A binder for this site on an acyl-CoA thioesterase from an Actinomycetota bacterium faces a mixed chemical problem. A strand edge offers backbone hydrogen bonds, but its side chains include both charged and greasy groups, and a helix lies close by. The starting design, an 85-residue minibinder, meets this surface mainly with its first helix and fourth strand.

Target sequence: MRWSDMDALGHVHNAAFLNYFELARAQLVFSALRLPGDYGIGLVVRRHEIDYVRQLIYRPTPVAVETSVAAVGRTSLTLTGWVGEPDEDIRYATITTVLVAVDPSAGAAVGIPDPIREALLADSGEN

Starting binder: SRYFELEDGRIKARIVGNEILLFAALKNASLVESVGEQLAQQLLAEGAESVRLRLEYYGPDDEPEVEFADADEENYVLARITWRQ

Computed backbone of the complex, before any changes:
């Protein structure tokens, strides 16, 4: 659609990487998050850790963004992800994100219900 | 180590070498993400080979549950950009 994320120096605006990860995160957990409304929980970010390892220069073609479930704890969900080239093993940034399941009214941590846990683990692609 | 404040105190920051650590209330997450990525981009533009950005959020009630032990309002932490010579 657009490439206006490019800054005046010809670099892709790196402030967009967290947006890319957020969109990928939403797609990954969307079916499971549809269930949270039925279980009265939400997921909130506790921590991001991002390594920027290579500058991405403006281009008209899309980058690849991938996110996966790394771990599901009692109240927490850990995701890992990267932005890179779709056809090569080249990465621009990697991320680890920790989310916490909360009671939306209080923000207090709650246990992840088993159906949601199972959906998240299925989205991790297995085993 | 020392922290400084950004955005009228909404973000507490520490920058050491190529590592940026930001703490803020969760309600300010979008602001923190924008500021953090801009700082990371600034370090990369100044020659850092890589940058690690760590964003940590404290609870939704705006009060930290864990206090920063090494900072008070009188401590300045210069936004120090260091890269290899």
């Amino acid at each position: 659609m657009r490439w206006s994320d490019m800054d005046a120096l010809g670099h892709v605006h790196n402030a967009a990487f967290l947006n890319y990860f957020e969109l990928a995160r939403a797609q990954l957990v969307f079916s499971a998050l549809r269930l949270p409304g039925d279980y009265g929980i939400g997921l909130v970010v506790r921590r991001h850790e991002i390594d920027y390892v290579r500058q991405l220069i403006y281009r008209p073609t899309p980058v690849a963004v991938e996110t996966s479930v790394a771990a599901v704890g009692r109240t927490s969900l850990t995701l890992t992800g990267w932005v890179g080239e779709p056809d090569e093993d080249i990465r621009y940034a990697t991320i680890t994100t920790v989310l916490v399941a909360v009671d939306p009214s209080a923000g207090a941590a709650v246990g992840i219900p088993d159906p949601i846990r199972e959906a998240l683990l299925a989205d991790s692609g297995e085993n | 180590s020392r922290y400084f404040e950004l955005e009228d105190g909404r973000i507490k920051a520490r920058i050491v070498g190529n590592e940026i650590l930001l703490f803020a209330a969760l309600k300010n997450a979008s602001l923190v993400e924008s500021v953090g990525e801009q700082l990371a981009q600034q370090l990369l533009a100044e020659g850092a080979e890589s940058v690690r950005l760590r964003l940590e959020y404290y609870g939704p009630d705006d009060e930290p549950e864990v206090e920063f032990a090494d900072a008070d309002e009188e401590n300045y932490v210069l936004a120090r950009i260091t890269w290899r010579q």

All structures and binding outcomes here are computed, and none was measured experimentally. Mutations are always in the binder, and target residues are identified as such. Each mutant is compared with the template, the best design so far.

## Mutant 1

What does K12R/E37Q/Y57F do to the starting design? K12 has no lasting target contact. E37 hydrogen-bonds to the target's A16 and L18 backbone and to its Y52, while Y57 rests against target V45, R46 and H48.

The mutant is predicted to bind more weakly. The pose shifts, Q37 loses target Y52 and F17, and F57 loses target H48. A neutral amide may suit the backbone NH groups of the target helix less well than a carboxylate, though no mutation is isolated.

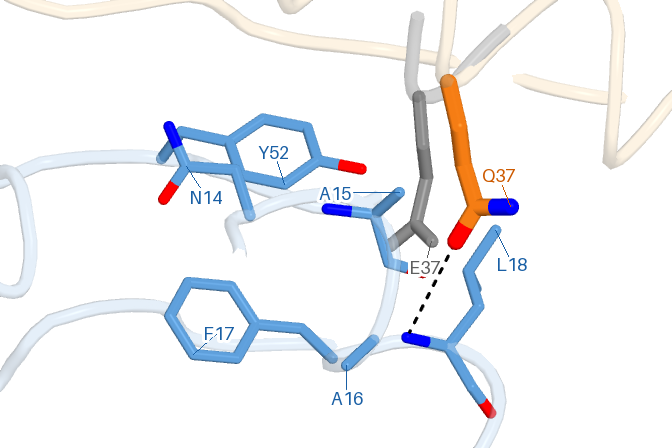
E37Q near target A15, A16, F17, L18 and Y52, with the old side chain gray, the new one orange and target residues blue. Here and below, any dashes link polar atoms that lie close in one sampled model; a bond that most other predictions lack is treated as absent in the text.

## Mutant 2

S30 makes no steady contact, and binder R54 sits near the target's like-charged R47. How does S30D/R54V fare?

It is predicted to strengthen binding and becomes the template. V54 packs against target E49, while D30 makes no steady contact. Relief of repulsion is the likely reason, perhaps helped by valine's preference for strands.

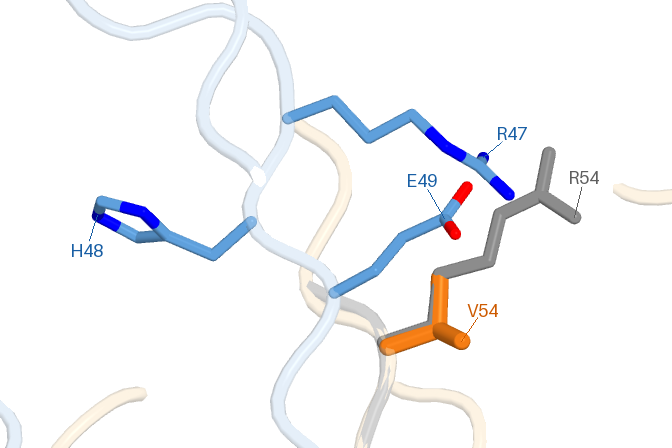
R54V beside target R47, H48 and E49.

## Mutant 3

What about D8E/Y57F, where D8 is off the interface and Y57 touches target V45 and pairs with the target's R46 backbone?

The pair is predicted to be harmless, with no gain, so the template stays. F57 keeps both contacts. The hydroxyl seems dispensable, which points suspicion toward E37Q in mutant 1.

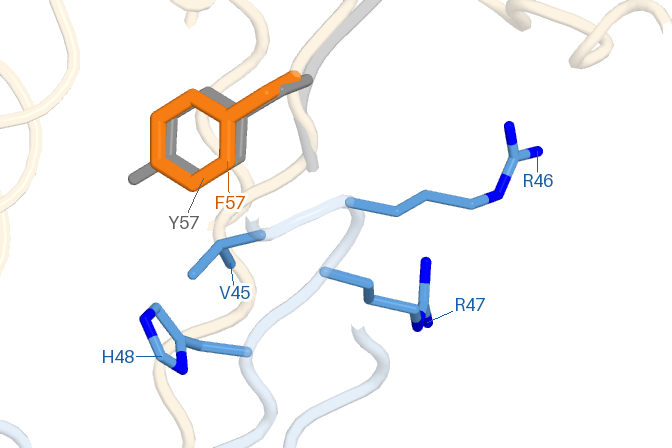
Y57F with target V45, R46, R47 and H48.

## Mutant 4

Q41 only grazes target A15, Y52 and Q55, and E56 forms salt bridges with target R46 and R47. What follows from Q41K/E56Y?

This is expected to be a weaker binder. K41 reaches target H13, and Y56 lies against target R47 without either salt bridge. Removing an acid and adding a base probably suits this arginine-bearing site poorly.

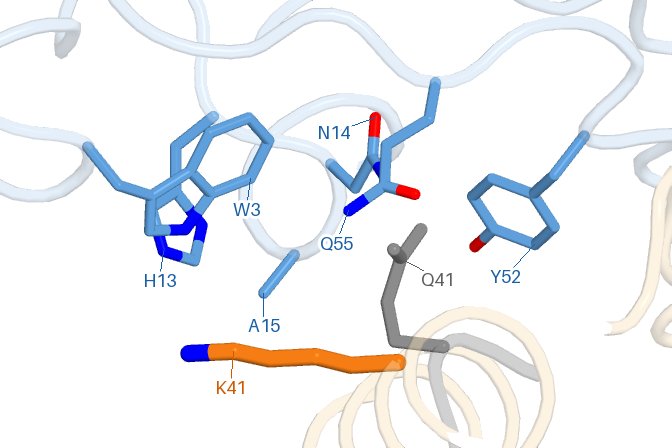
Q41K among target H13, A15, Y52 and Q55.

## Mutant 5

How does the strand respond to S50F/L53F/L55H? S50 touches target V53, L53 packs on target I50 and Y52, and L55 on target H48.

The mutant comes out behind in the prediction. Backbone pairing survives and F50 adds target D51, but the pose shifts and F53 loses its packing on target I50. Rigid rings may fit here less well than leucines.

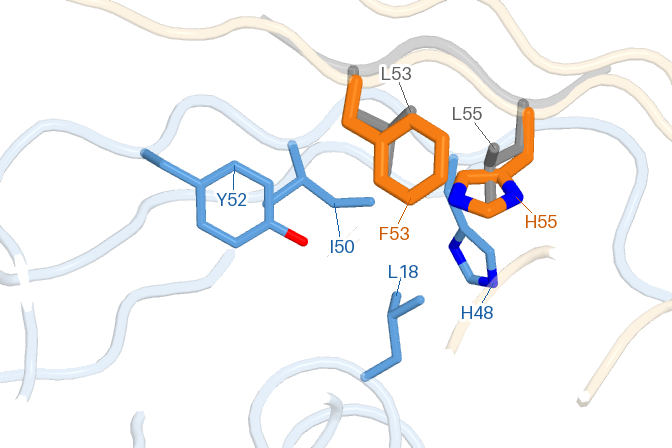
L53F/L55H facing target L18, H48, I50 and Y52.

## Mutant 6

K27, D62 and E67 all lie in loops without steady target contacts. What does K27R/D62E/E67P do?

It is predicted to bind more tightly and becomes the template. E62 forms a salt bridge with target R46, plausibly because glutamate reaches one carbon farther than aspartate. R27 and P67 remain off the interface but could contribute indirectly.

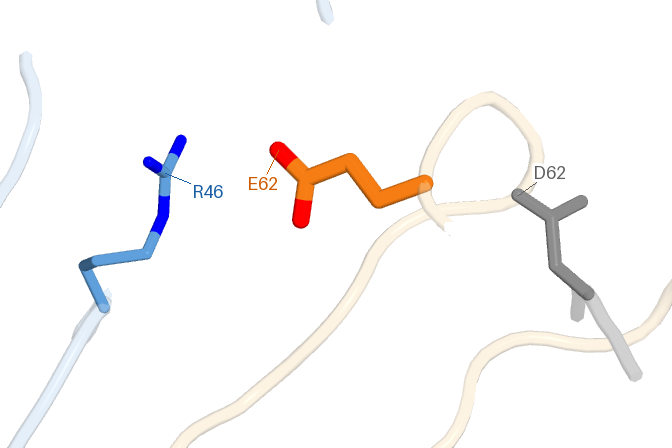
D62E near target R46, with the old binder laid onto the new pose.

## Mutant 7

A45 brushes target Q55, V51 packs on target Y52, and L53 on target I50 and Y52. What is the effect of A45P/V51T/L53T?

The combination is predicted to weaken binding. P45 contacts target Q55, and both threonines keep their backbone hydrogen bonds but lose their packing. Strand pairing probably needs hydrophobic support, and proline may also strain the helix.

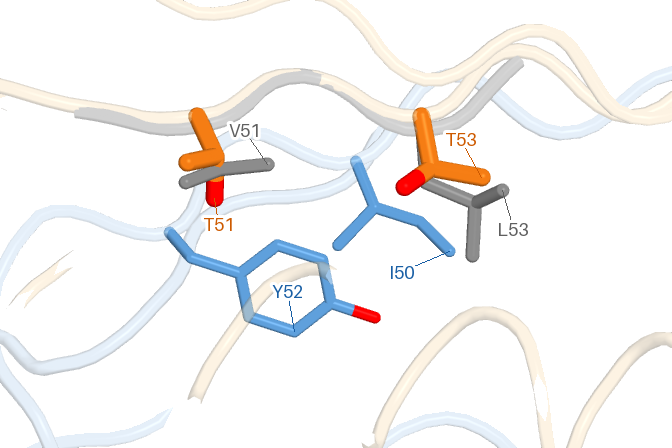
V51T/L53T opposite target I50 and Y52.

## Mutant 8

What happens with E37A/A45Y/L53K? E37 hydrogen-bonds to the target's F17 and L18 backbone and Y52, A45 skims target Q55, and L53 covers target I50 and Y52.

A much weaker binder is expected. A37 retains only a contact with target L18. Y45 packs on target Q55, and K53 keeps leucine's contacts while adding a hydrogen bond to target Y52. Losing glutamate's network and putting a charge in a greasy patch could both be costly.

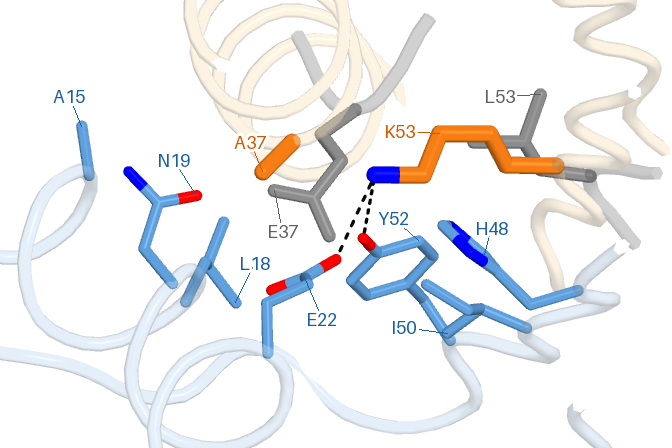
E37A/L53K near target A15, L18, I50 and Y52.

## Mutant 9

Q41 touches target H11, L44 touches target Y52, and R52 forms salt bridges with target E49 and D51. How does Q41M/L44V/R52I compare?

Predicted binding is about the same, and the template stands. M41 packs on target F17, Y52 and Q55, V44 adds target R54 and Q55, and I52 rests on target E49. New packing may offset the lost salt bridges, or those bridges may be worth little.

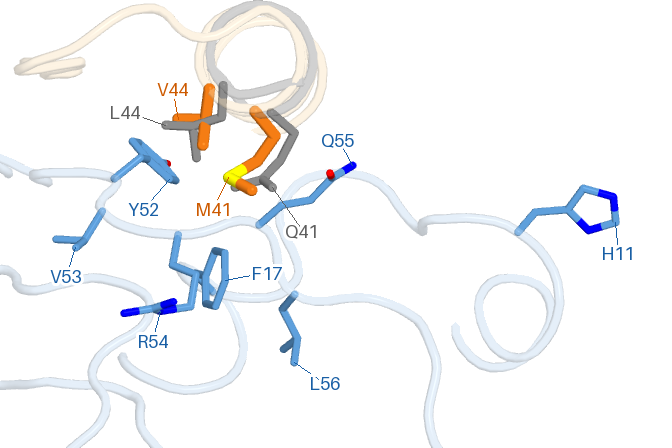
Q41M/L44V around target H11, F17, Y52, R54 and Q55.

## Mutant 10

What comes of E33F/L44F/V54I, given that these residues pack on target L18, Y52 and E49, respectively?

The mutant falls far behind in the prediction. F33 adds target A15, F44 adds target Q55, and I54 stays on target E49. However, the pose shifts and the unmutated E37 loses both hydrogen bonds to the target backbone. The added bulk probably displaces it.

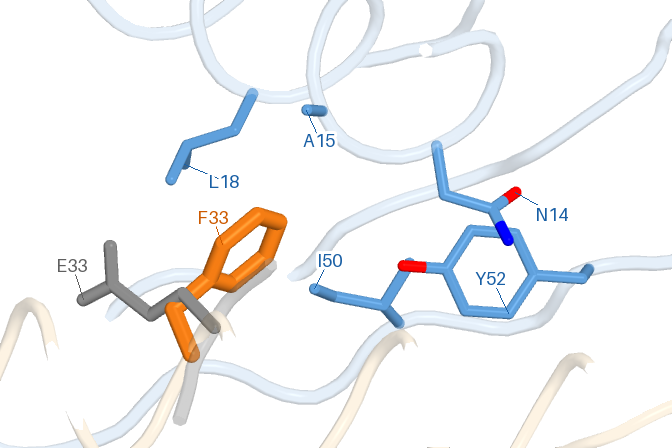
E33F near target N14, A15 and L18.

## Mutant 11

E37 bonds to the target's helix and Y52, while L55 now packs on target L18 and H48. What does E37G/L55F do?

It is predicted to be harmful. G37 scarcely meets the target, and F55 trades target L18 for I50. The missing carboxylate is the likeliest cause, and glycine also tends to loosen helices.

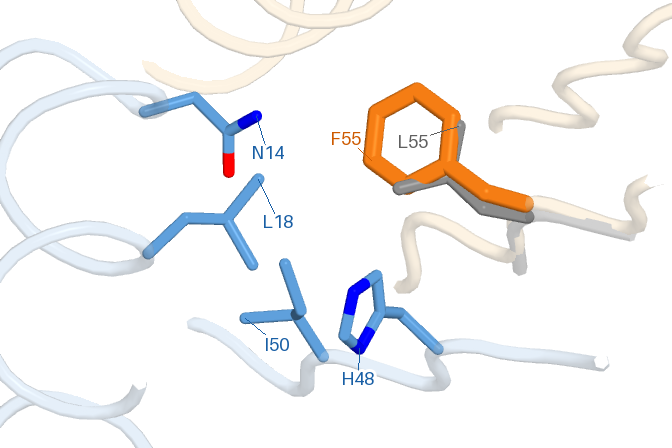
L55F among target L18, H48 and I50.

## Mutant 12

How does S50T/L55E fare, where S50 grazes target Y52 and V53 and L55 spans target L18 and H48?

Weaker binding is predicted. T50 touches target D51, and E55 keeps target H48 but loses L18. A charged group seems a poor partner for that leucine.

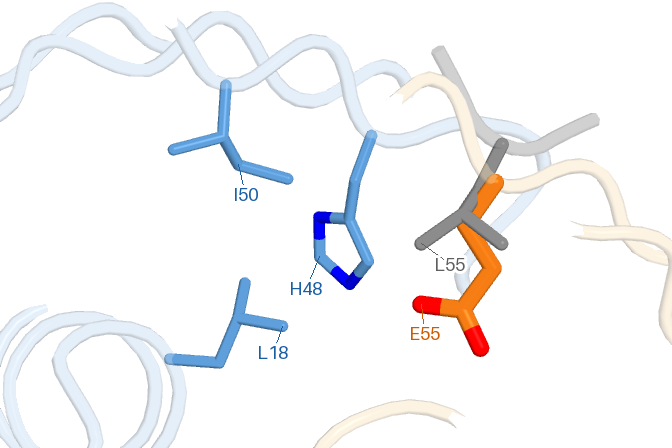
L55E with target L18, H48 and I50.

## Mutant 13

Q41 leans on target H11, and E56 forms a salt bridge with target R47. What does shortening both, as Q41S/E56D, do?

The change is predicted to be harmless but no improvement, and is not kept. S41 hydrogen-bonds to target Q55, and D56 preserves the salt bridge. Beside mutant 4, this suggests that charge matters more than length at binder position 56.

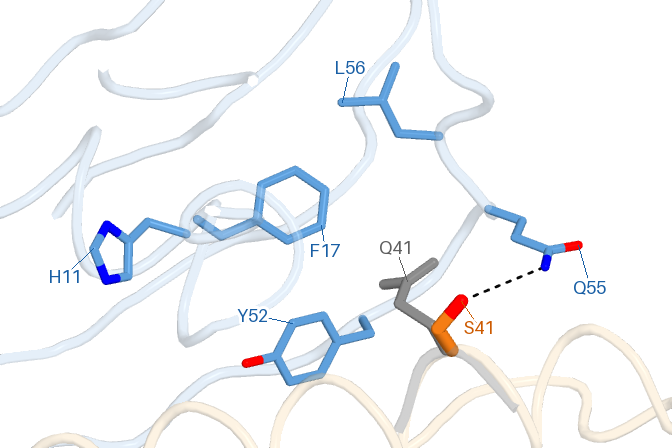
Q41S near target H11, Y52 and Q55.

## Mutant 14

What about E37S/L55E, which alters the glutamate bonded to the target's helix and Y52, and the leucine against target L18 and H48?

It is predicted to weaken binding greatly. S37 merely touches target Y52, and E55 keeps only its backbone pairing. The drop exceeds that of mutant 12, which shares L55E, suggesting that serine is too short to replace E37.

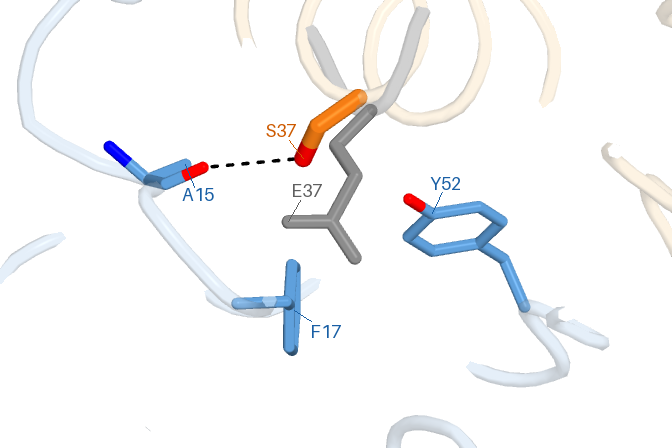
E37S near target A15, F17 and Y52, with the old binder laid onto the new pose.

## Mutant 15

E33 packs on target L18, E37 bonds to the target's helix and Y52, and A40 touches target Y52. What follows from E33R/E37Q/A40M?

This mutant is predicted to bind far more weakly. R33 gains a salt bridge with target E22, and M40 stays on target Y52. Q37 bonds to the target's A15 and L18 backbone but loses F17 and Y52, as in mutant 1. Again, an amide appears unable to replace the carboxylate.

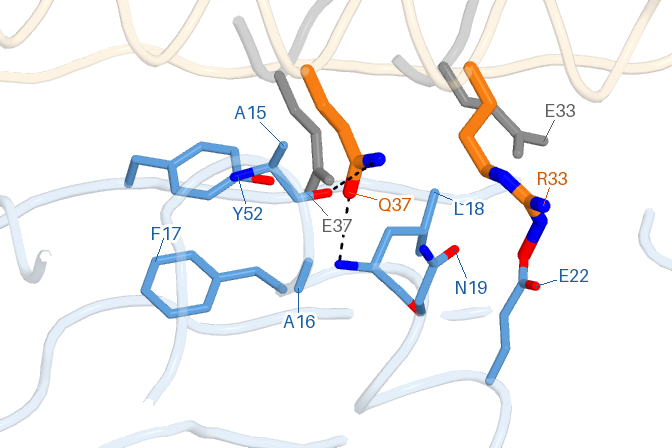
E33R/E37Q near target A15, F17, L18, E22 and Y52.

## Mutant 16

L44 packs on target Y52, and E62 pairs with target R46. How does L44K/E62Y compare?

It comes out level in the prediction, leaving the template unchanged. K44 keeps target Y52 and hydrogen-bonds to the target's V53 backbone, while Y62 packs on target R46. Either these contacts compensate, or the salt bridge contributes less than mutant 6 suggested.

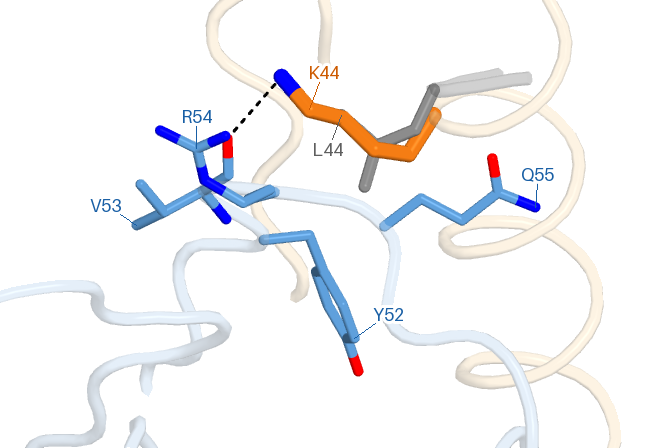
L44K beside target Y52, V53, R54 and Q55.

## What this target wants

The best design is mutant 6, carrying K27R/S30D/R54V/D62E/E67P. It is predicted to bind far more tightly than the start, with a confidently modelled interface.

Final binder: SRYFELEDGRIKARIVGNEILLFAALRNADLVESVGEQLAQQLLAEGAESVRLVLEYYGPDEEPEVPFADADEENYVLARITWRQ

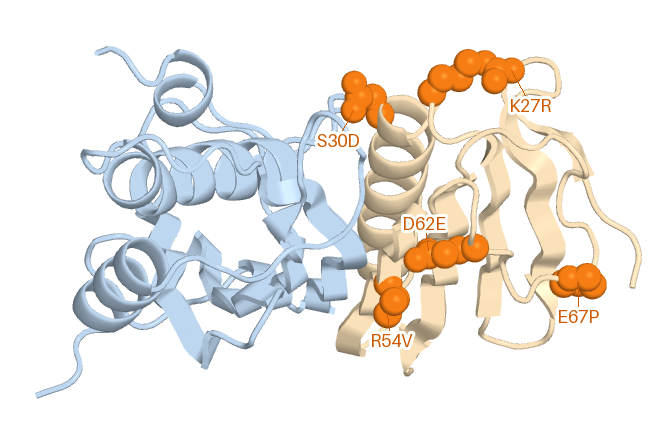
The final complex, with the target pale blue, the binder pale orange and side chains that differ from the start as orange spheres.

The predictions favor a binder strand paired with target R46, H48, I50 and Y52, with aliphatic side chains at binder positions 51, 53 and 55 covering target Y52, I50 and L18. They also favor glutamate at binder position 37, bonded to the target's F17 and L18 backbone and Y52. Every mutant replacing it falls behind, though always alongside other mutations.

Near the target's arginines, the favored binder residues are a neutral valine at 54, either acid at 56 and, less certainly, glutamate at 62. Binder positions 41, 44 and 52 tolerate some variety, and 57 accepts tyrosine or phenylalanine.

The predictions argue against a positive charge facing target R47, polar or aromatic replacements for the binder's strand leucines, and added bulk that displaces its E37.